Side-chain variants of an antibody Fv against an SCP2 domain-containing protein

The target was an SCP2 domain-containing protein from Actinomycetota, of which the sequence may represent one domain.

Target sequence: MNKEIFNYLETVTQSLNINNKDNLNKIYLQIISDEDITTINLGNSNIGFENEVDYLIIKMDESTFFNLKDNKKHPEDLMFDEKIKIKGNLDLLK

Starting Fv, numbered sequentially along each chain: VH: EVQLVQSGAEVKKPGSSVKVSCKASGGEFNTHPYSWVRQAPGQGLEWMGVIDLPRGTENYAQKFQGRVTITADESTSTAYMELSSLRSEDTAVYYCARMVDVGEAAFSWGQGTLVTVSS VL: NFMLTQPHSVSESPGKTVTISCTRSSGSISYGRVQWYQQRPGSAPTTVIYEGDDRLSGVPDRFSGSIDSSSNSASLTISGLKTEDEADYYCQSYDSSLKAVVFGGGTKLTVL

Structure prediction before any mutation:
């Protein structure tokens, strides 16, 4: 996984329109790189999946992450193209 | 793709110890946890413990606490499991597994090591 | 701590569909914590489903996973059964309070 991802977590969080700061500790960004998967808590930037019951996982590959970071693609288009998968409690985005 | 190659089968006497090795290749070694899982003949999978290399910690199943030690050598990309005070019921195939992270999937498994404990 | 309960065995004819259940005894089951492994006789386990419903690369799409919150269970469904699907299947989860991996008891699938 490209470690530059950690420099841009806040930027991508804003691009995904995640505005409720109280829920960030329940939202995980999952980055897929080849056969490895890295799960990052958006509230504290720690690696690992800590919440078991009330959570949201947003999955994408590295290229999709940087397209969002650079504003090259709109998140709705990426979800339609299956470049972003969301799993869990969608109410955490509200 | 990460490959896990384990040491060969062993025959042990009750009361002795065994140390099984698990060599990783084709990926980064110290970025993932490694679990050890055993399977007695005709039985299911039984988790023994994990070494969490990124965090520098180990956790063991309560059943094996005090008898199992899981270690790693980063210079050889090799994880180890040592089980002491062997009994006949420790006869099993022992697997290592490279996990995505603690509590997540194991995407790579070693081929297994048969340990036979007999008098 | 909790247990994962699977049926001891299931069987079905080639071309049909089978579902293997995995019920968690206490605490809530979740997609992020459920994996399924296939083990053919004499072989190491291999991963078929992770995170409740994601297929590992190379796994046929006739394998699928699901979670049912009301029964506190996970399911592995195999459609279009083939004789090569004959294997033992294990569900796996994690007890975060004990920091311990938990396996189900395993299910022997027979394709007749």
């Amino acid at each position: 996984m490209n470690k530059e991802i950690f420099n841009y977590l806040e930027t991508v969080t804003q691009s995904l329109n995640i505005n409720n700061k109280d829920n960030l500790n329940k939202i995980y960004l999952q980055i897929i790189s080849d056969e490895d998967i890295t799960t990052i808590n958006l509230g504290n930037s720690n690696i690992g999946f800590e919440n078991e019951v009330d959570y949201l996982i947003i999955k994408m590959d590295e290229s999709t992450f940087f397209n969002l970071k650079d504003n090259k693609k709109h998140p709705e288009d990426l979800m339609f193209d299956e470049k972003i998968k969301i799993k869990g409690n969608l109410d955490l985005l509200k | 793709e990460v490959q896990l190659v384990q040491s060969g089968a062993e025959v042990k006497k009750p009361g002795s110890s065994v140390k099984v090795s698990c060599k990783a290749s084709g990926g980064e070694f110290n970025t993932h946890p490694y679990s050890w899982v055993r399977q007695a003949p005709g039985q299911g999978l039984e988790w023994m413990g994990v070494i969490d290399l990124p965090r520098g910690t180990e956790n063991y199943a309560q059943k094996f606490q005090g008898r199992v030690t899981i270690t790693a050598d980063e210079s050889t990309s090799t994880a180890y499991m040592e089980l002491s005070s062997l009994r006949s019921e420790d006869t099993a195939v022992y697997y290592c597994a490279r996990m995505v992270d603690v509590g997540e999937a194991a995407f790579s498994w070693g081929q297994g090591t048969l340990v036979t404990v007999s008098s | 701590n909790f247990m994962l309960t699977q049926p001891h065995s299931v069987s079905e004819s080639p071309g049909k569909t089978v579902t293997i259940s995995c019920t968690r005894s206490s605490g809530s089951i979740s997609y992020g914590r459920v994996q399924w492994y296939q083990q053919r006789p004499g072989s190491a386990p291999t991963t078929v489903i992770y995170e409740g419903d994601d297929r590992l690369s190379g796994v046929p799409d006739r394998f699928s996973g699901s979670i049912d919150s009301s029964s506190n269970s996970a399911s592995l469904t195999i459609s279009g059964l083939k004789t090569e699907d004959e294997a033992d299947y294990y569900c796996q989860s994690y007890d975060s309070s004990l920091k311990a991996v938990v396996f189900g008891g395993g299910t022997k699938l027979t394709v007749l």

All structures and outcomes described here were computed predictions, and none was confirmed by experiment.

Step 1. The edits were heavy-chain Arg98→Asn + heavy-chain Val100→Trp + light-chain Arg33→Ile. Arg98 had formed a salt bridge with target Asp36, Val100 had rested on target Ile37, and Arg33 had engaged target Phe49 and Glu52. In terms of predicted binding, the variant was inferior to the starting design, which remained the current lead. It could not be placed reliably on the target, possibly because two salt bridges were removed at once.

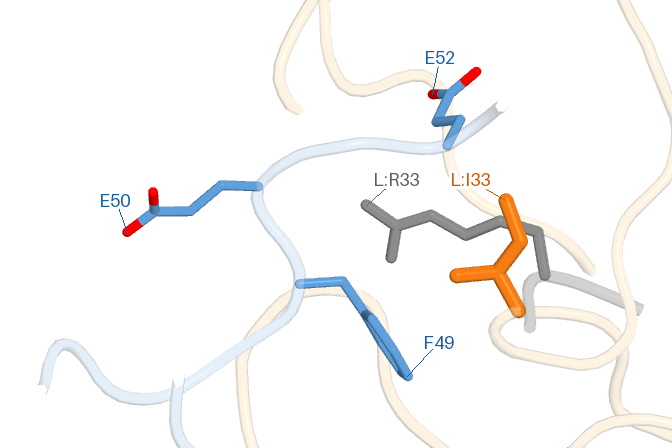
Light-chain Arg33→Ile beside target Phe49, Glu50 and Glu52, with the old side chain gray, the new one orange and target residues blue. Throughout, dashed lines are the polar contacts of just the one model drawn; the text goes by what most predictions agree on, which may be fewer bonds.

Step 2. Light-chain Arg33→Phe replaced a residue that had packed against target Phe49 and Glu52, hydrogen-bonding to the backbone of the first and pairing with the charge of the second. The edit strengthened the modelled association and was carried forward. Phe33 retained only the Phe49 packing, which heavy-chain Glu104 now joined. Contact between aromatic rings may have outweighed the lost polar bonds in this setting.

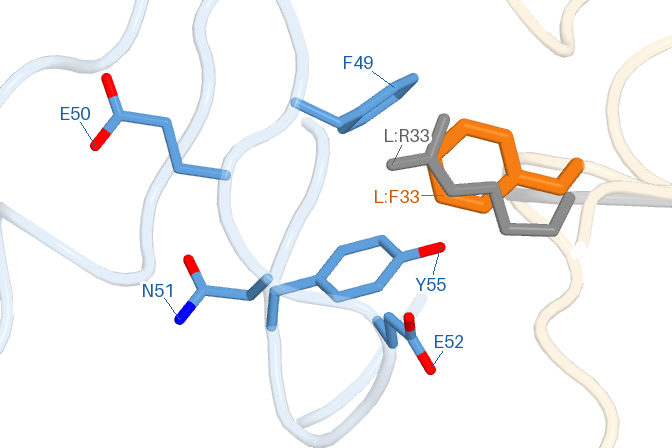
Light-chain Arg33→Phe with target Phe49, Glu50, Asn51, Glu52 and Tyr55.

Step 3. Light-chain Ser30→Asn + Phe33→Asn altered a serine hydrogen-bonded to target Tyr55 and the Glu52 backbone, along with the ring lying on target Phe49. Predicted engagement waned sharply, and the edits were dropped. No dependable complex emerged. A small polar amide was probably a poor partner for Phe49, although the two edits were not separated.

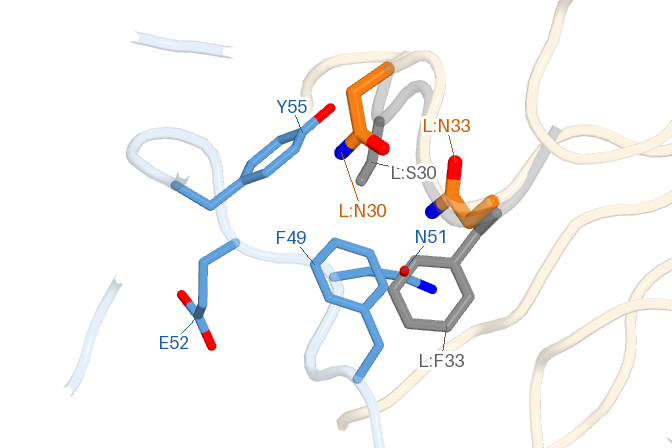
Light-chain Ser30→Asn + Phe33→Asn with target Phe49, Asn51, Glu52 and Tyr55.

Step 4. Light-chain Ser30→Phe + Gly32→Phe + Tyr50→Trp introduced three larger side chains. Ser30 had bonded to target Glu52 and Tyr55, the Gly32 backbone to Tyr55, and framework Tyr50 had leaned on target Ile37. The combination presumably made the binder inferior to the current lead and was set aside. Trp50 reached target Gln30, Ile32, Ile37 and Lys59, Phe32 met target Asn51, and Phe30 only grazed Tyr55. The binder shifted, suggesting that the added bulk did not fit the earlier arrangement.

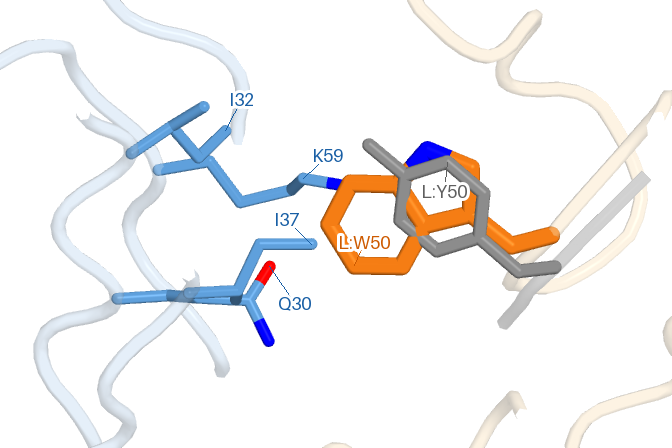
Light-chain Tyr50→Trp with target Gln30, Ile32, Ile37 and Lys59.

Step 5. Light-chain Leu56→Arg changed a CDR-L2 residue with no consistent target contact. Relative to the current lead, it strengthened the computed association and was retained. Arg56 formed a salt bridge with Glu35 in an acidic target loop. A long, positive side chain apparently reached a partner that leucine could not use.

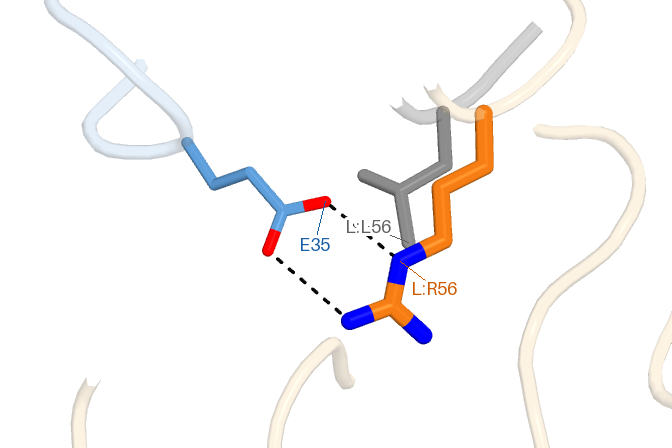
Light-chain Leu56→Arg with target Glu35.

Step 6. Heavy-chain Phe107→Ile removed a CDR-H3 ring that had lain against target Glu35. Modelled engagement fell steeply, so Phe107 stayed. Ile107 merely brushed target Glu35, Asp36 and Ile37. The binder moved, gaining heavy-chain contacts that included a salt bridge to target Lys3, while light-chain Ser30 and Tyr31 lost contacts with target Tyr55 and Lys87. The shift seemed to suit this version of CDR-L1 poorly.

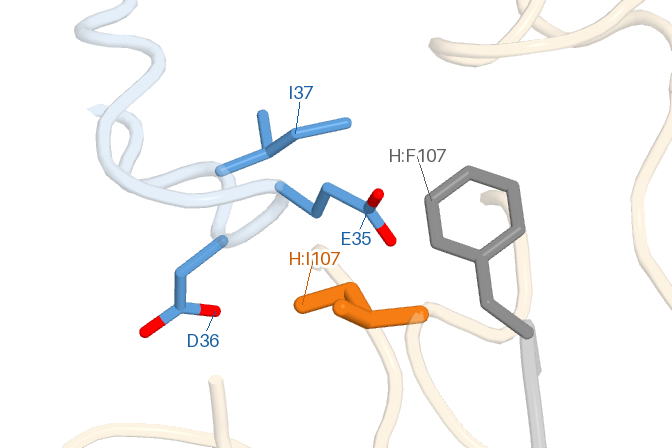
Heavy-chain Phe107→Ile with target Glu35, Asp36 and Ile37.

Step 7. The edits were heavy-chain Phe107→His + light-chain Tyr31→Thr. Phe107 had contacted target Glu35, while Tyr31 had packed against target Lys87 and hydrogen-bonded with target Tyr55, Lys87 and Gly88. In expected binding, the variant was far inferior and was not kept. His107 scarcely reached target Glu35 and Ile37, and Thr31 turned to target Asn51. Losing both aromatic contacts, together with neighbouring light-chain bonds to Tyr55, plausibly explained the decline.

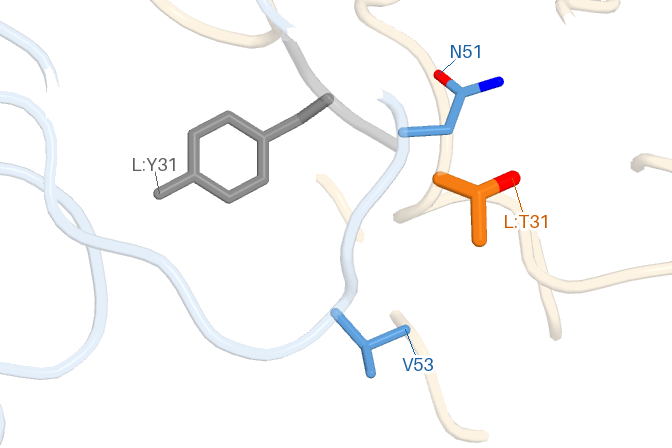
Light-chain Tyr31→Thr with target Asn51 and Val53, the old binder being superimposed on the new pose.

Step 8. Light-chain Gly32→Met + Phe33→Arg + Ser96→Gln came next. The Gly32 backbone had bonded to target Tyr55, Phe33 had touched target Phe49, and Ser96 had lacked a stable partner. Together the edits strengthened the predicted association, and all entered the current lead. Met32 lay across target Phe49, Tyr55 and Ile57, Arg33 recovered its bonds to target Phe49 and Glu52, and Gln96 made only marginal contact. Methionine may have covered the hydrophobic patch while arginine supplied charge pairing, though no edit was isolated.

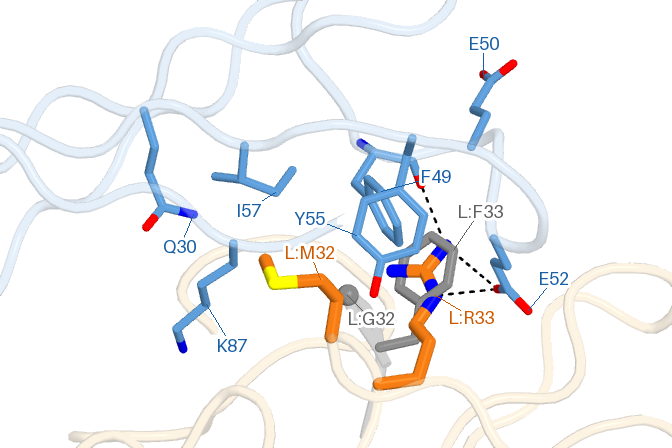
Light-chain Gly32→Met + Phe33→Arg with target Gln30, Phe49, Glu50, Glu52, Tyr55, Ile57 and Lys87.

Step 9. The edits were heavy-chain Phe107→Ile + light-chain Tyr31→Ser + light-chain Gln96→Ser. Phe107 had rested on target Glu35 and Ile37, Tyr31 on target Lys87, and Gln96 had skimmed target Phe49, Glu50 and Glu52. Computed engagement persisted essentially unchanged, and the current lead stood. Ile107 packed against target Asp36 and Ile37, while neither serine held a contact. As the binder shifted, new heavy-chain contacts with target Lys3 and Ile47 perhaps offset losses such as the hold of light-chain Arg33 on Phe49.

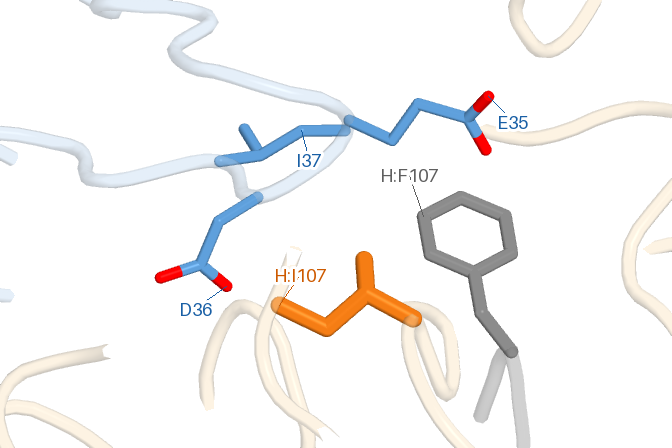
Heavy-chain Phe107→Ile beside target Glu35, Asp36 and Ile37.

Step 10. Light-chain Ser30→Ile + Tyr31→Ser + Gln96→Ser removed the tyrosine on target Lys87 and changed two residues that had only brushed the region around target Glu52. The set presumably made the binder superior to the current lead and was adopted. Ile30 packed against Glu52, Ser96 hydrogen-bonded to it, and Ser31 lightly touched target Tyr55. A closer fit around Glu52 was a likely reason, with the credit belonging to the set as a whole.

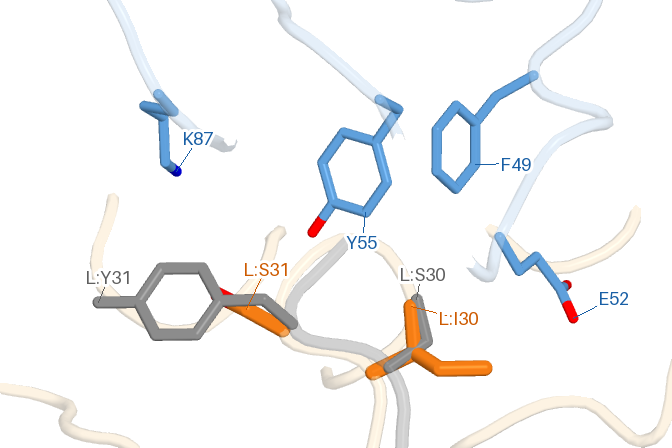
Light-chain Ser30→Ile + Tyr31→Ser with target Phe49, Glu52, Tyr55 and Lys87.

Step 11. Heavy-chain Phe107→Tyr + light-chain Ser96→Asp altered the ring on target Glu35 and Ile37 and the serine bonded to target Glu52. The pair weakened the modelled association and was discarded. Tyr107 kept only the Ile37 contact, Asp96 met target Asn51, and light-chain Arg33 lost its salt bridge with Glu52. A new negative charge beside this acidic loop may have disturbed the pairing.

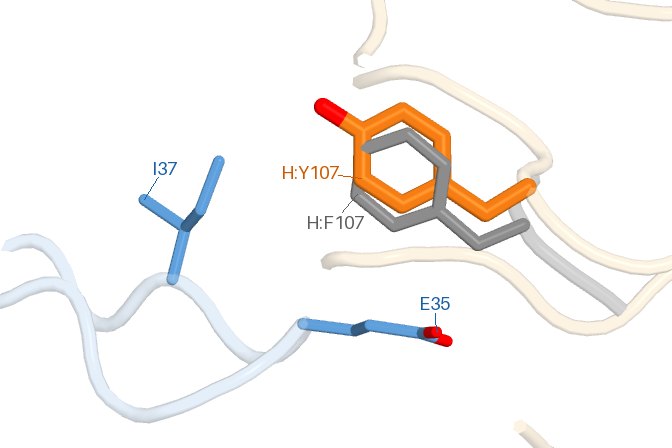
Heavy-chain Phe107→Tyr with target Glu35 and Ile37.

Step 12. Heavy-chain Phe107→Ile + light-chain Met32→Gly replaced the ring on target Glu35 and Ile37 and the methionine on target Phe49, Tyr55 and Ile57. Predicted engagement intensified, and the variant became the current lead. The binder shifted, with Ile107 against target Asp36 and Ile37, Gly32 just reaching target Asn51, and heavy-chain Glu1 hydrogen-bonded to target Asp34. Light-chain Ile30 lost its packing, and Arg33 its salt bridge, with target Glu52. Because Ile107 and Gly32 had also coexisted in step 6, their value appeared to depend on light-chain positions 30, 31 and 33, which now differed.

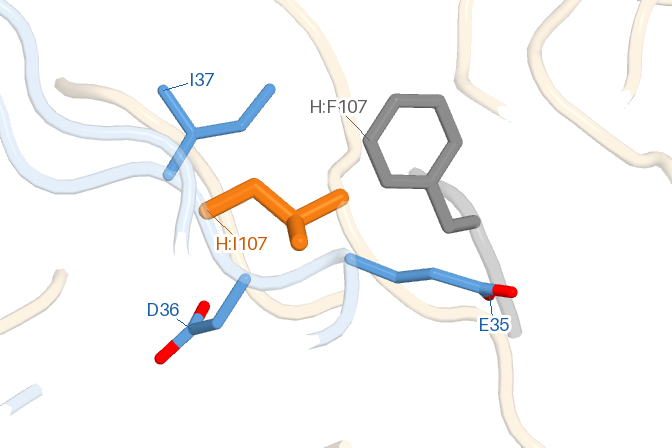
Heavy-chain Phe107→Ile near target Glu35, Asp36 and Ile37.

Step 13. Heavy-chain Ile107→Met exchanged the branched residue on target Asp36 and Ile37 for a flexible one. In terms of predicted binding, the variant was far inferior, and Ile107 remained. Met107 touched only Ile37, and heavy-chain Glu1 lost a backbone bond to target Asp34. Light-chain Arg56 regained a salt bridge with target Glu35 but lost its backbone bond there and its Ile37 packing. This arrangement seemingly depended on side-chain shape as well as hydrophobicity.

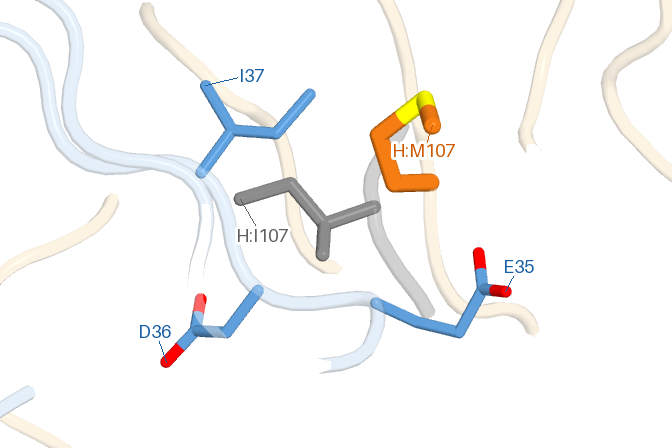
Heavy-chain Ile107→Met with target Glu35, Asp36 and Ile37.

Step 14. The edits were heavy-chain Asp101→Tyr + heavy-chain Ile107→Glu + light-chain Arg56→Phe. Asp101 had contacted target Gly48 and Phe49 near Glu50, Ile107 target Asp36 and Ile37, and Arg56 target Glu35 and Ile37. They greatly weakened the computed association and were rejected. Tyr101 covered target Ile47, Gly48 and Phe49 without the aspartate's hydrogen bond, Phe56 rested on Glu35, and Glu107 bonded to the Ile37 backbone close to Asp36. Adding a negative charge and removing a positive one at this acidic loop probably contributed.

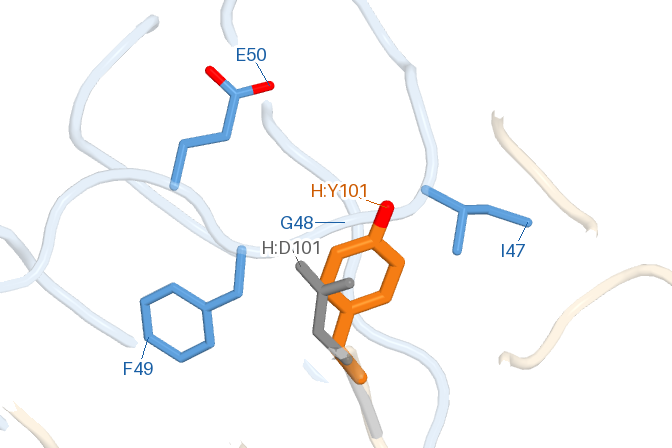
Heavy-chain Asp101→Tyr with target Ile47, Gly48, Phe49 and Glu50.

Step 15. Heavy-chain Arg55→His + light-chain Arg33→Asp + light-chain Asp54→Gln changed three charged residues. Arg55 had paired with target Glu50, Arg33 had contacted target Phe49 and the Glu50 and Glu52 backbones, and Asp54 had bridged target Lys59, Lys85 and Lys87. Expected engagement waned severely, leaving the current lead in place. No reliable binding geometry was obtained. Charge complementarity was presumably eroded at both the acidic loop and the lysine cluster.

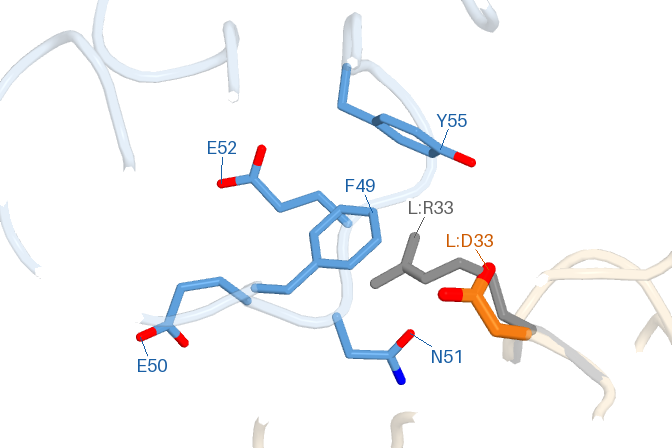
Light-chain Arg33→Asp with target Phe49, Glu50, Asn51, Glu52 and Tyr55, the variant being superimposed on the earlier design's pose.

Step 16. Heavy-chain Val100→Asn + light-chain Arg33→Phe replaced the valine on target Ile37 and the arginine contacting target Phe49, Glu50 and Glu52. The pair presumably made the binder far inferior and was not retained. Asn100 still touched Ile37 and bonded to its backbone, while Phe33 met target Phe49 and Ile57. The heavy-chain N-terminus, however, lost contacts with target Asp34 and Asp36. That loss, or the cost of burying an amide beside Ile37, may have outweighed the gains.

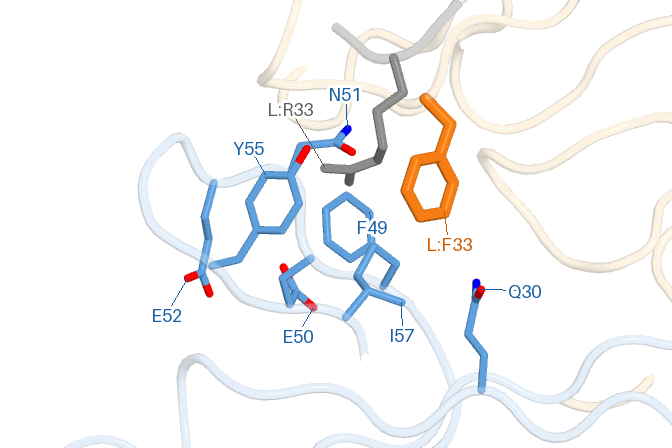
Light-chain Arg33→Phe with target Gln30, Phe49, Glu50, Asn51, Glu52, Tyr55 and Ile57.

Step 17. The edits were heavy-chain Glu28→Ile + light-chain Tyr50→Trp + light-chain Asp54→Ser. Glu28 had paired with target Lys3, Tyr50 had touched target Ile37, and Asp54 had bridged the three clustered target lysines. Relative to the current lead, they markedly weakened the predicted association and were dropped. Ile28 and Trp50 preserved packing with the same partners, but Ser54 hardly reached target Lys59 and Lys87. The loss of two carboxylates facing lysines was the likeliest cause.

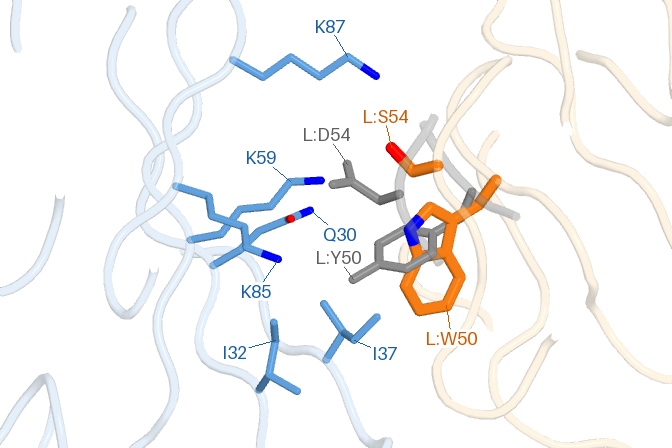
Light-chain Asp54→Ser + Tyr50→Trp with target Gln30, Ile32, Ile37, Lys59, Lys85 and Lys87.

Step 18. Heavy-chain Glu28→Thr + light-chain Arg33→Phe changed the salt-bridge partner of target Lys3 and the arginine contacting target Phe49, Glu50 and Glu52. Modelled engagement waned, and neither edit was kept. Thr28 touched Lys3 without pairing with its charge, and Phe33 spread over target Phe49, Tyr55 and Ile57. The wider packing apparently did not repay the lost salt bridge and backbone hydrogen bonds.

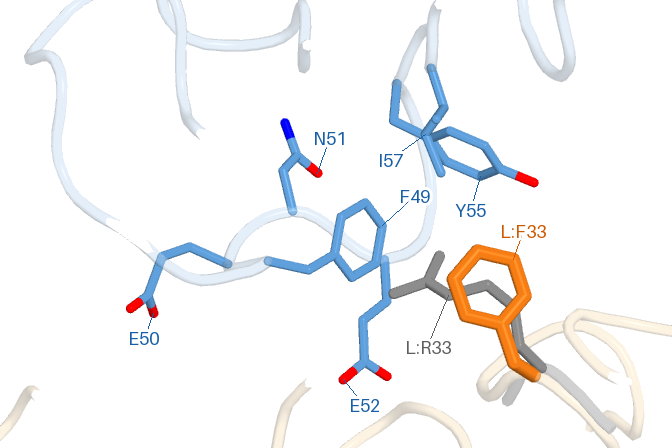
Light-chain Arg33→Phe with target Phe49, Glu50, Asn51, Glu52, Tyr55 and Ile57.

The best design overall was that of step 12, which had a confidently modelled interface and was predicted to bind far better than the start. Its net edits were heavy-chain Phe107→Ile and light-chain Ser30→Ile + Tyr31→Ser + Leu56→Arg.

Final Fv: VH: EVQLVQSGAEVKKPGSSVKVSCKASGGEFNTHPYSWVRQAPGQGLEWMGVIDLPRGTENYAQKFQGRVTITADESTSTAYMELSSLRSEDTAVYYCARMVDVGEAAISWGQGTLVTVSS VL: NFMLTQPHSVSESPGKTVTISCTRSSGSIISGRVQWYQQRPGSAPTTVIYEGDDRRSGVPDRFSGSIDSSSNSASLTISGLKTEDEADYYCQSYDSSLKAVVFGGGTKLTVL

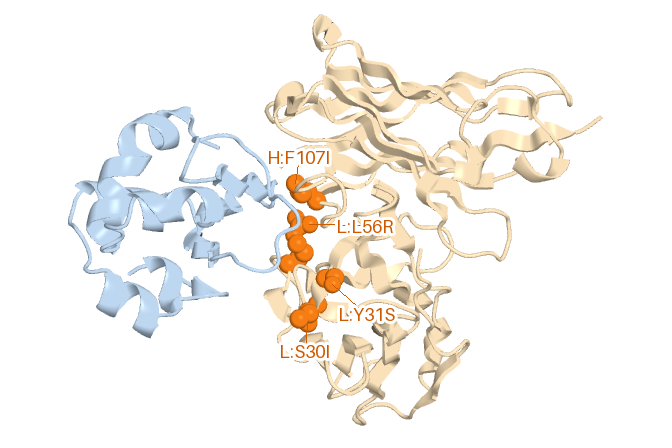
The whole final complex, with the target pale blue, the binder pale orange and side chains that differ from the start as orange spheres.

The predictions favored a binder that matched the target's separate charged regions. Acidic light-chain Glu51, Asp53 and Asp54 faced target Lys59, Lys85 and Lys87, and heavy-chain Glu28 paired with target Lys3. Arginines met the two acidic loops: heavy-chain Arg98 and light-chain Arg56 at target Asp36 and Glu35, and heavy-chain Arg55 and light-chain Arg33 around target Glu50 and Glu52. Among these, only Arg56 was shown to help by a single edit.

They also favored close packing around target Ile37, supplied by heavy-chain Val100 and Ile107 and light-chain Tyr50, and around target Phe49, supplied chiefly by heavy-chain Asp101 and Glu104 and light-chain position 33. That position accepted phenylalanine or arginine depending on its surroundings. Isoleucine at heavy-chain 107 was favored only alongside light-chain Ile30, Ser31, Gly32 and Arg33, and methionine could not replace it. On evidence from combined edits, the predictions disfavored removing carboxylates that faced lysines, adding them beside the acidic loops, crowding CDR-L1 with aromatic rings, and placing short polar residues at light-chain 33 or heavy-chain 100.